Client: The target is NADH dehydrogenase [ubiquinone] 1 alpha subcomplex assembly factor 3, from Pseudomonadota.

Target sequence: MDVSPFTAEGVYLIKGYGPGFIQVNQDRHDCSLIVGPGVLQTWALEPDAPLDRAALEPIVEMAPEMVLIGTGSAIRHLDPQVRQWLREVGIRVELVDTPNACRTYNFLVQEGRSFLAALVVLP

Starting binder: NLDAKLWTLRVRIYIFKSFYEFLSEENKEKALKAMEEYIEKFFENIDDEEATDKDHEKLLEYLSELQ

Predicted structure:
Amino acid sequence: MDVSPFTAEGVYLIKGYGPGFIQVNQDRHDCSLIVGPGVLQTWALEPDAPLDRAALEPIVEMAPEMVLIGTGSAIRHLDPQVRQWLREVGIRVELVDTPNACRTYNFLVQEGRSFLAALVVLP
Amino acid sequence: NLDAKLWTLRVRIYIFKSFYEFLSEENKEKALKAMEEYIEKFFENIDDEEATDKDHEKLLEYLSELQ
């Protein structure tokens, strides 16, 4: 019961990232990921795939308060209709490059708020 | 609502913190000033003055830790 926040069950920390990988805790992943409090899963999309409704469907199904999207090596934007869709379902969105998203994730996970980081793996 | 707006601001400060170490020294000074102005403008548009003042001070303290 009396454990540190960094060793509690379901706490995923991003320990590294680089071309072709994201490391979560002790495990290196060679794919895009959705990660959050109690959440770690593959984000099935091609590295250059559009961030459209189909790409974001798994995030909407989990219904976080907000999603931090790491868009790869450079910032990408969402089409207005996708932003409107997220607004309609009540999900706030922030977009940054994946390295920034990885570093920001570790700050956010300590806050105890509902969120997901959706991370496009770097090429 | 105020809670959601403060959360959004806090997330953006974390994004800024993650970026800050990669800026040139000239751009660090400009970026800190811009972020402080952004925080001040954010609080100018909020109706709850008492809770806002404490939240404002806490967020500025967080920024100062970048020094």
């Amino acid at each position: 019961m009396d454990v540190s926040p960094f060793t509690a069950e379901g706490v995923y920390l991003i320990k590294g990232y680089g071309p072709g990988f994201i490391q979560v805790n002790q495990d290196r992943h060679d794919c895009s990921l959705i990660v959050g409090p109690g959440v770690l899963q593959t984000w099935a999309l091609e590295p250059d795939a559009p961030l459209d409704r189909a790409a974001l469907e798994p995030i909407v199904e989990m219904a976080p308060e907000m999603v931090l999207i790491g868009t790869g090596s450079a910032i990408r934007h969402l089409d207005p209709q996708v932003r409107q869709w997220l607004r309609e379902v009540g999900i706030r969105v922030e977009l940054v490059d994946t390295p920034n998203a990885c570093r920001t994730y570790n700050f956010l996970v300590q806050e105890g708020r509902s969120f997901l980081a959706a991370l496009v793996v770097l090429p | 609502n105020l809670d959601a707006k403060l959360w959004t601001l806090r997330v953006r400060i974390y994004i800024f913190k993650s970026f800050y170490e990669f800026l040139s020294e000239e751009n660090k000074e400009k970026a800190l000033k811009a972020m402080e102005e952004y925080i001040e403008k954010f609080f100018e548009n909020i109706d709850d003055e008492e809770a806002t003042d404490k939240d404002h001070e806490k967020l500025l303290e967080y920024l100062s830790e970048l020094q």

Consultant: The structures and outcomes we discuss come from a structural model and remain unverified by experiment.

Client: What do the binder mutations W7R, R12A and Y14F do?

Consultant: They are predicted to impair binding. The mutant cannot be placed reliably, so only the old contacts offer clues. On the binder's first helix, Trp7 lies against target Leu108, Glu111 and Arg113, Arg12 forms a salt bridge with target Glu94, and Tyr14 hydrogen-bonds to Glu111. Losing any of these could matter.

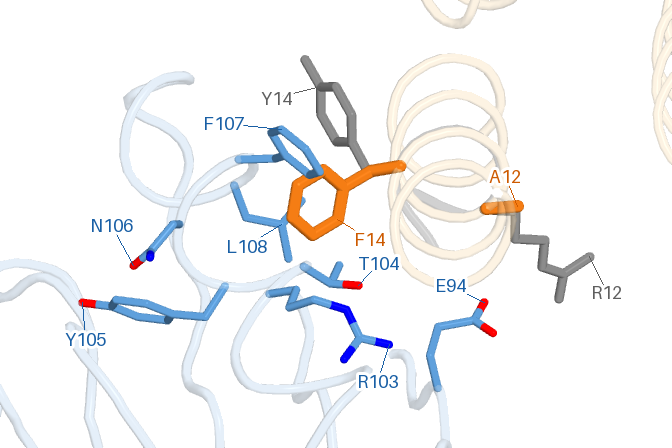
Y14F and R12A overlaid on the earlier pose near target Glu94, Phe107 and Leu108, with old side chains gray, new ones orange and target residues blue. In every panel, a dashed line is a polar contact in that particular model; the text follows the consensus of the predictions, so the two can differ.

Client: How about R10Y with V11Y?

Consultant: This mutant underperforms badly in silico, and its position is uncertain. Tyrosine cannot reproduce Arg10's salt bridge to target Glu111, and may be too bulky where Val11 meets target Leu108.

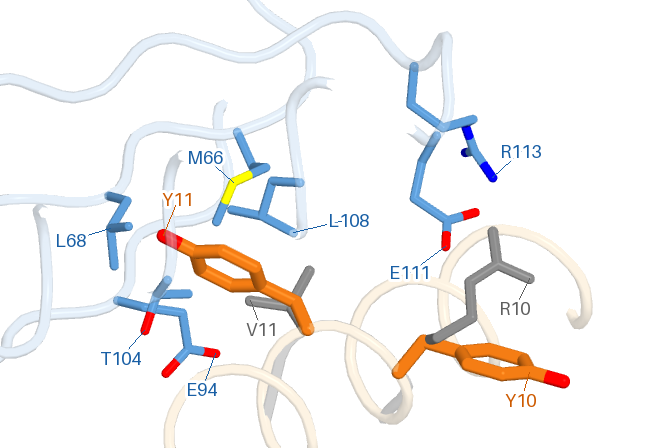
V11Y and R10Y overlaid on the earlier pose near target Leu108 and Glu111.

Client: And A4D, I15F and S18Y?

Consultant: Binding is far less likely, by the model, which finds no dependable arrangement. Ala4 only grazes the target, but Ile15 nestles against target Glu94, Val96 and Thr104, and Ser18 hydrogen-bonds to Thr104. Aromatic rings may crowd that patch.

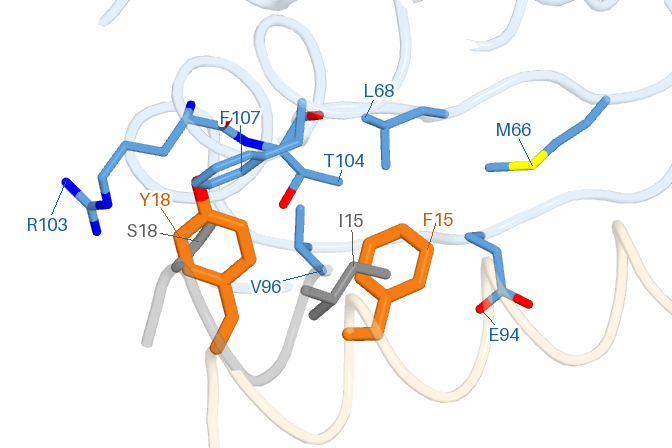
I15F and S18Y near target Val96, Arg103 and Thr104.

Client: What about R10A, R12Q and K17G?

Consultant: The mutant underperforms in silico, with no trustworthy placement. It removes the charges that pair with target Glu111 and Glu94, and the side chain resting on target Phe107. Glycine may also loosen the helix.

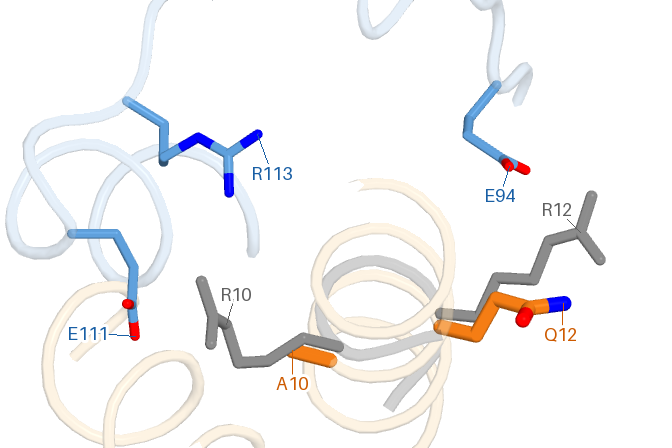
R12Q and R10A overlaid on the earlier pose near target Glu94 and Glu111.

Client: What happens with I15M and F19A?

Consultant: They are predicted to improve binding greatly, and this becomes the working design. Met15 keeps isoleucine's contacts and adds a backbone hydrogen bond to target Asn100; its flexible, unbranched chain may settle more easily. Position 19 only brushes the target before and after, while binder Glu57 gains a salt bridge to target Arg83. Neither mutation can be credited alone.

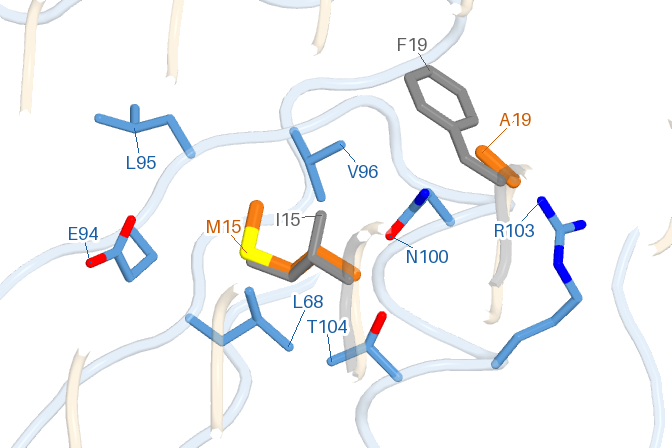
I15M and F19A near target Val96, Asn100 and Thr104.

Client: From there, what of R10Y, R12Y and L60Y?

Consultant: The mutant is much less likely to bind, by the model, and its orientation is unresolved. Losing the salt bridges to target Glu111 and Glu94 is a plausible cause. Leu60, on the third helix, makes only glancing contact beforehand.

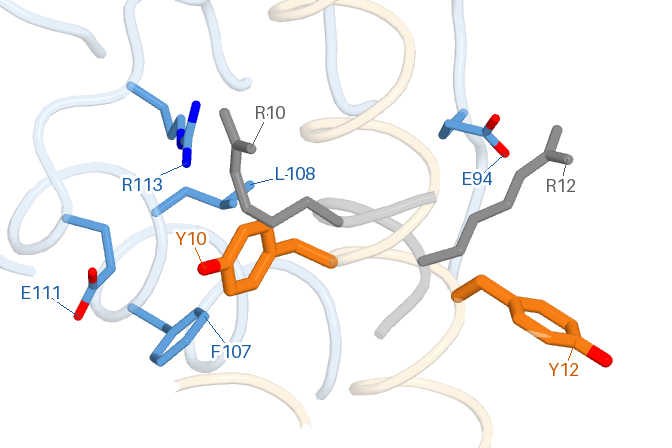
R12Y and R10Y near target Glu94, Glu111 and Arg113.

Client: And M15L, A19L and H56D?

Consultant: These are predicted to impair binding severely. Leu15 loses methionine's contact with target Glu94, and Asp56 brings a negative charge near that same acid, probably repelling it. Leu19 stays marginal, and binder Ser18 loses its hydrogen bond to target Thr104's backbone.

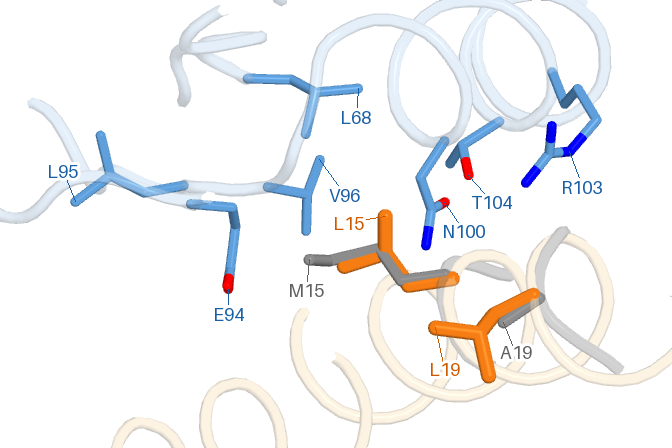
M15L and A19L near target Glu94, Val96 and Asn100.

Client: How does D3K with F22E fare?

Consultant: It underperforms in silico. Lys3 gives up aspartate's salt bridge to target Arg113. Glu22 hardly reaches target Arg103, where phenylalanine lay against it, so an opposite charge seems a poor substitute for the ring.

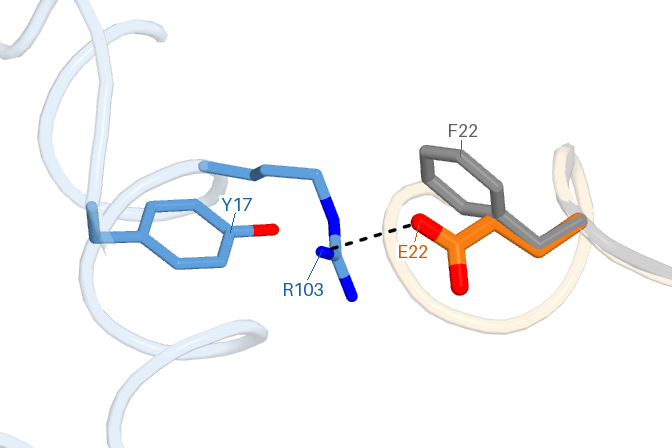
F22E near target Arg103 and Tyr17.

Client: What about A4E and D53G?

Consultant: Binding becomes far less likely, by the model, and the contacts explain little. Neither original residue holds the target steadily, and Glu4 just skims target Arg92. Glycine might unsettle the third helix, where Glu57 loses its bridge to target Arg83.

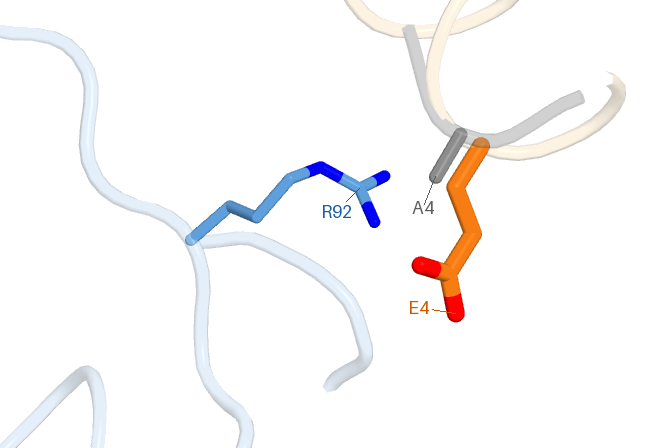
A4E near target Arg92.

Client: And K5R, V11F and E57D?

Consultant: This mutant underperforms by a wide margin in silico. Phe11 extends valine's contacts with target Met66 and Leu108 to Glu94 and Phe115, but its bulk may displace the helix, as binder Ser18 loses its hydrogen bonds to target Thr104. Arg5 also approaches the like-charged target Arg92, and the shorter Asp57 drops the Arg83 bridge.

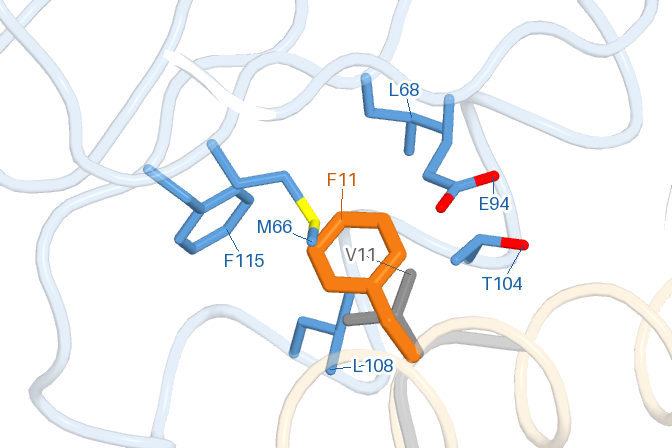
V11F near target Met66, Leu108 and Phe115.

Client: What do V11Y, F22L and H56D do?

Consultant: They are predicted to impair binding sharply, leaving no credible docking. Position 11 again carries a large ring, the aromatic contact with target Arg103 goes, and an acid replaces the histidine near target Glu94. Any could contribute.

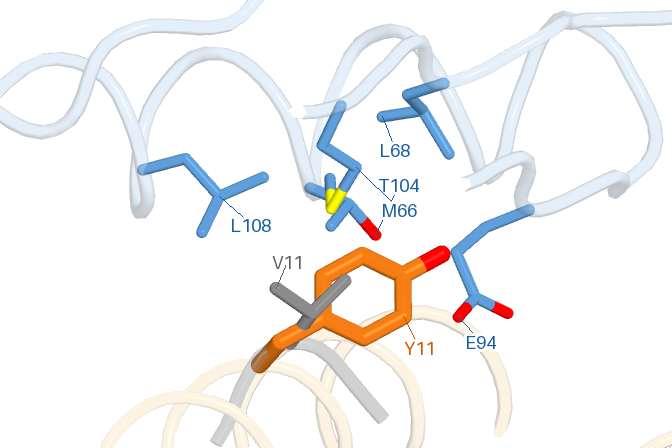
V11Y near target Met66 and Leu108.

Client: How about A19F, F43Y and S64T?

Consultant: This mutant outperforms in silico and becomes the working design. The restored Phe19 now lies against target Val96 and Asn100, covering surface that alanine hardly reaches. Binder Ser18 and Gln67 gain hydrogen bonds to Asn100, while Met15 loses its own. Thr64 grazes target Ile75, and Tyr43 makes no lasting contact. The ring is a plausible contributor, though its effect is not isolated.

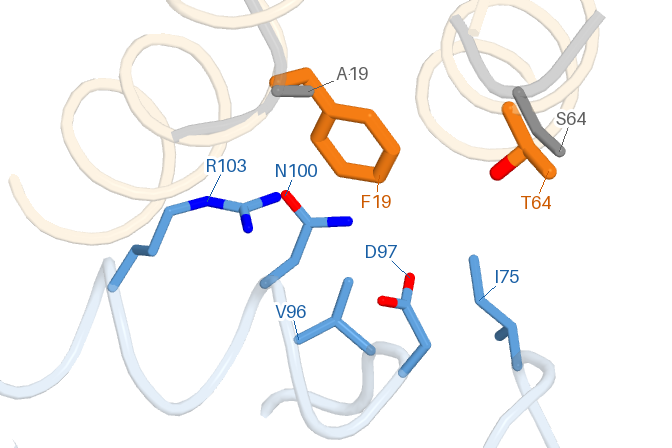
A19F and S64T near target Ile75, Val96 and Asn100.

Client: Next, D3Q, R12K and M15L?

Consultant: The mutant is far less likely to bind, by the model. Neutral Gln3 loses the bridge to target Arg113. Lys12 still pairs with target Glu94 but no longer lies along it. Leu15 keeps methionine's partners, so any cost there is not evident from contacts.

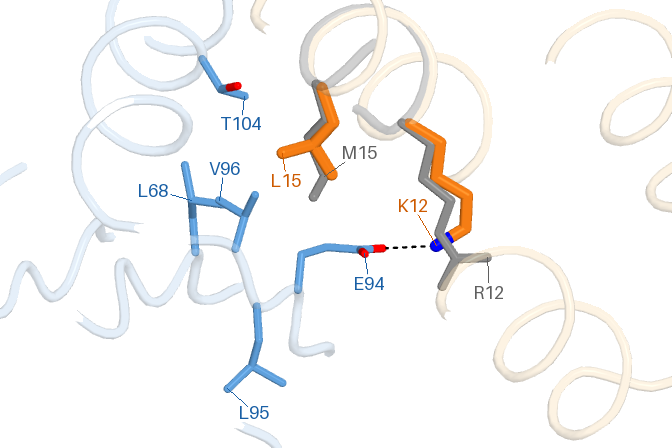
M15L and R12K near target Glu94, Val96 and Thr104.

Client: And R10E with M15K?

Consultant: They are predicted to impair binding heavily. Glu10 pairs with target Arg113 but sits near the like-charged Glu111. Lys15 brings charge onto target Val96, hydrogen-bonds to Leu95's backbone and leaves Glu94 and Thr104. The binder shifts, and its Val11 comes off target Met66 and Leu108, so the new polar contacts apparently fail to repay the lost packing.

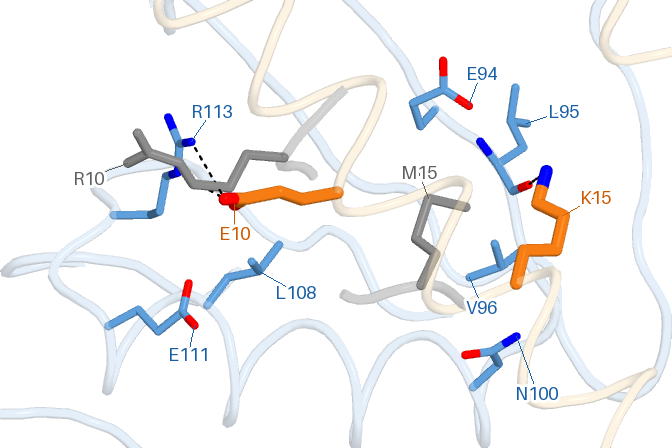
M15K and R10E near target Val96, Glu111 and Arg113.

Client: What of M15I, S18A and F22H?

Consultant: Predicted binding is about unchanged, so the working design stays. Ile15 touches the same residues as methionine, and His22 still rests on target Arg103. Ala18 loses serine's side-chain hydrogen bonds but fits against Arg103, while binder Leu60 gains contact with target Ile75 and Val96. Methionine thus appears replaceable in this combination.

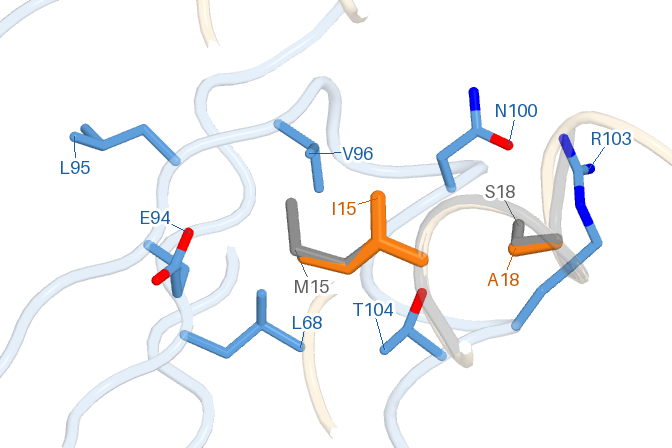
M15I and S18A near target Val96, Asn100 and Arg103.

Client: And S18A with E57K?

Consultant: It performs about the same in silico and is not adopted. Ala18 again keeps the backbone hydrogen bond to target Arg103, suggesting that small size matters more than the hydroxyl. Lys57 still touches target His77 but loses the Arg83 bridge, which therefore looks dispensable.

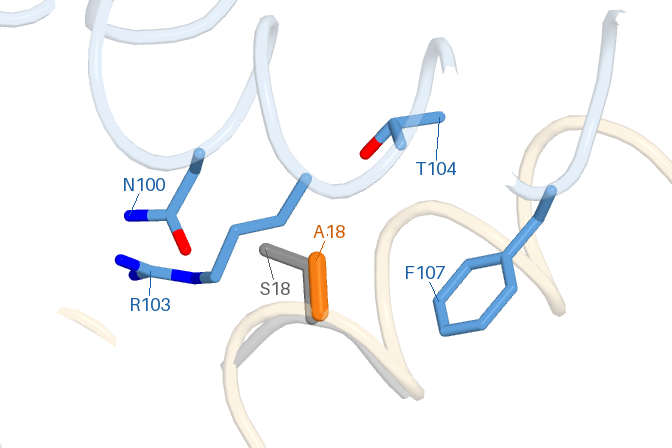
S18A near target Asn100, Arg103 and Thr104.

Client: What about E21L and E49D?

Consultant: The mutant is about as likely to bind, by the model, and the working design stands. Either residue at 21 only skims target Phe107. The shorter Asp49 loses glutamate's bridge to target Arg92 at little apparent cost.

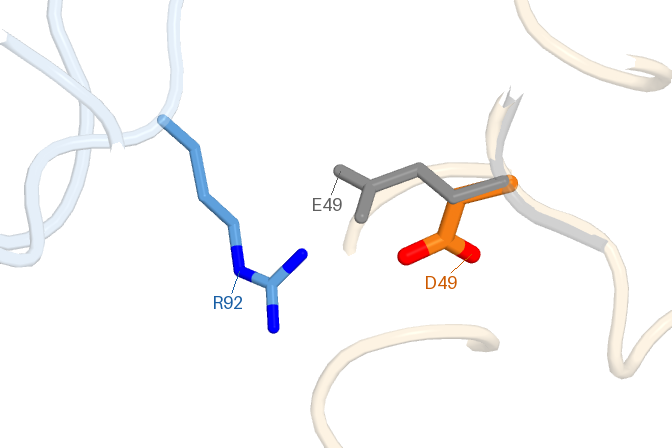
E49D near target Arg92.

Client: How do A4H, Y14M and F19Q fare?

Consultant: They underperform in silico. His4 gains a hydrogen bond to target Glu65. Met14 still meets target Phe107 and Leu108 but loses tyrosine's contact and hydrogen bond with Glu111. Gln19 leaves target Val96, and binder Gln67 lets go of Asn100. Those losses probably outweigh the gain.

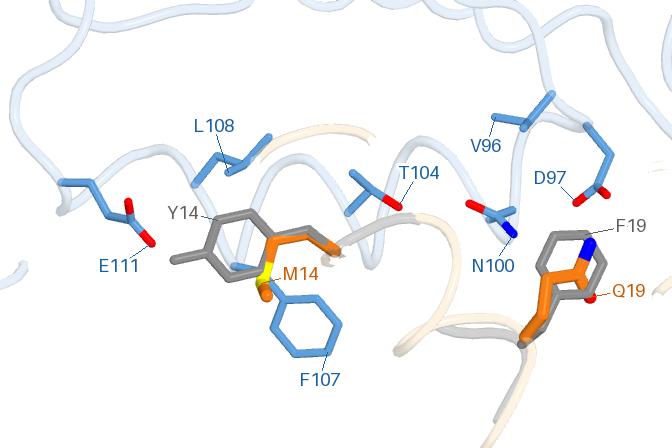
Y14M and F19Q near target Val96, Phe107 and Glu111.

Client: Which design is best overall?

Consultant: The one carrying I15M, F43Y and S64T, with Phe19 restored. It far outperforms the start in silico, and its interface is modelled with confidence.

Final binder: NLDAKLWTLRVRIYMFKSFYEFLSEENKEKALKAMEEYIEKFYENIDDEEATDKDHEKLLEYLTELQ

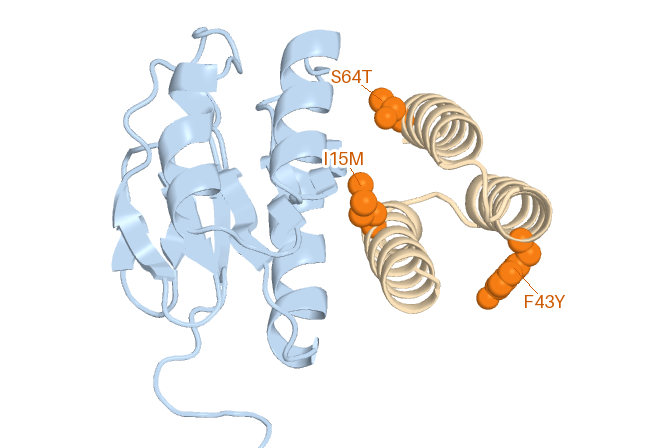
The whole final complex, with the target pale blue, the binder pale orange and side chains that differ from the start as orange spheres.

Client: So what does this target want from a binder?

Consultant: The predictions favor a first helix with closely fitted side chains, though grouped mutations make each preference an inference. Position 11 suits a compact valine against target Met66 and Leu108, and 15 suits methionine, or possibly isoleucine, against Val96 and Thr104. Position 18 should stay small, as serine or alanine. Rings are favored at Trp7 and Tyr14 around target Leu108 and Glu111, at Phe19 over Val96 and Asn100, and at 22 against Arg103.

The model also favors matched charges: binder Asp3 with target Arg113, Arg10 with Glu111, and Arg12 with Glu94. The third helix's salt bridges appear optional. The predictions argue against removing those first-helix charges, large rings at 11, 15 or 18, leucine or lysine at 15, glycine within the helices, and an acid at 56 beside target Glu94.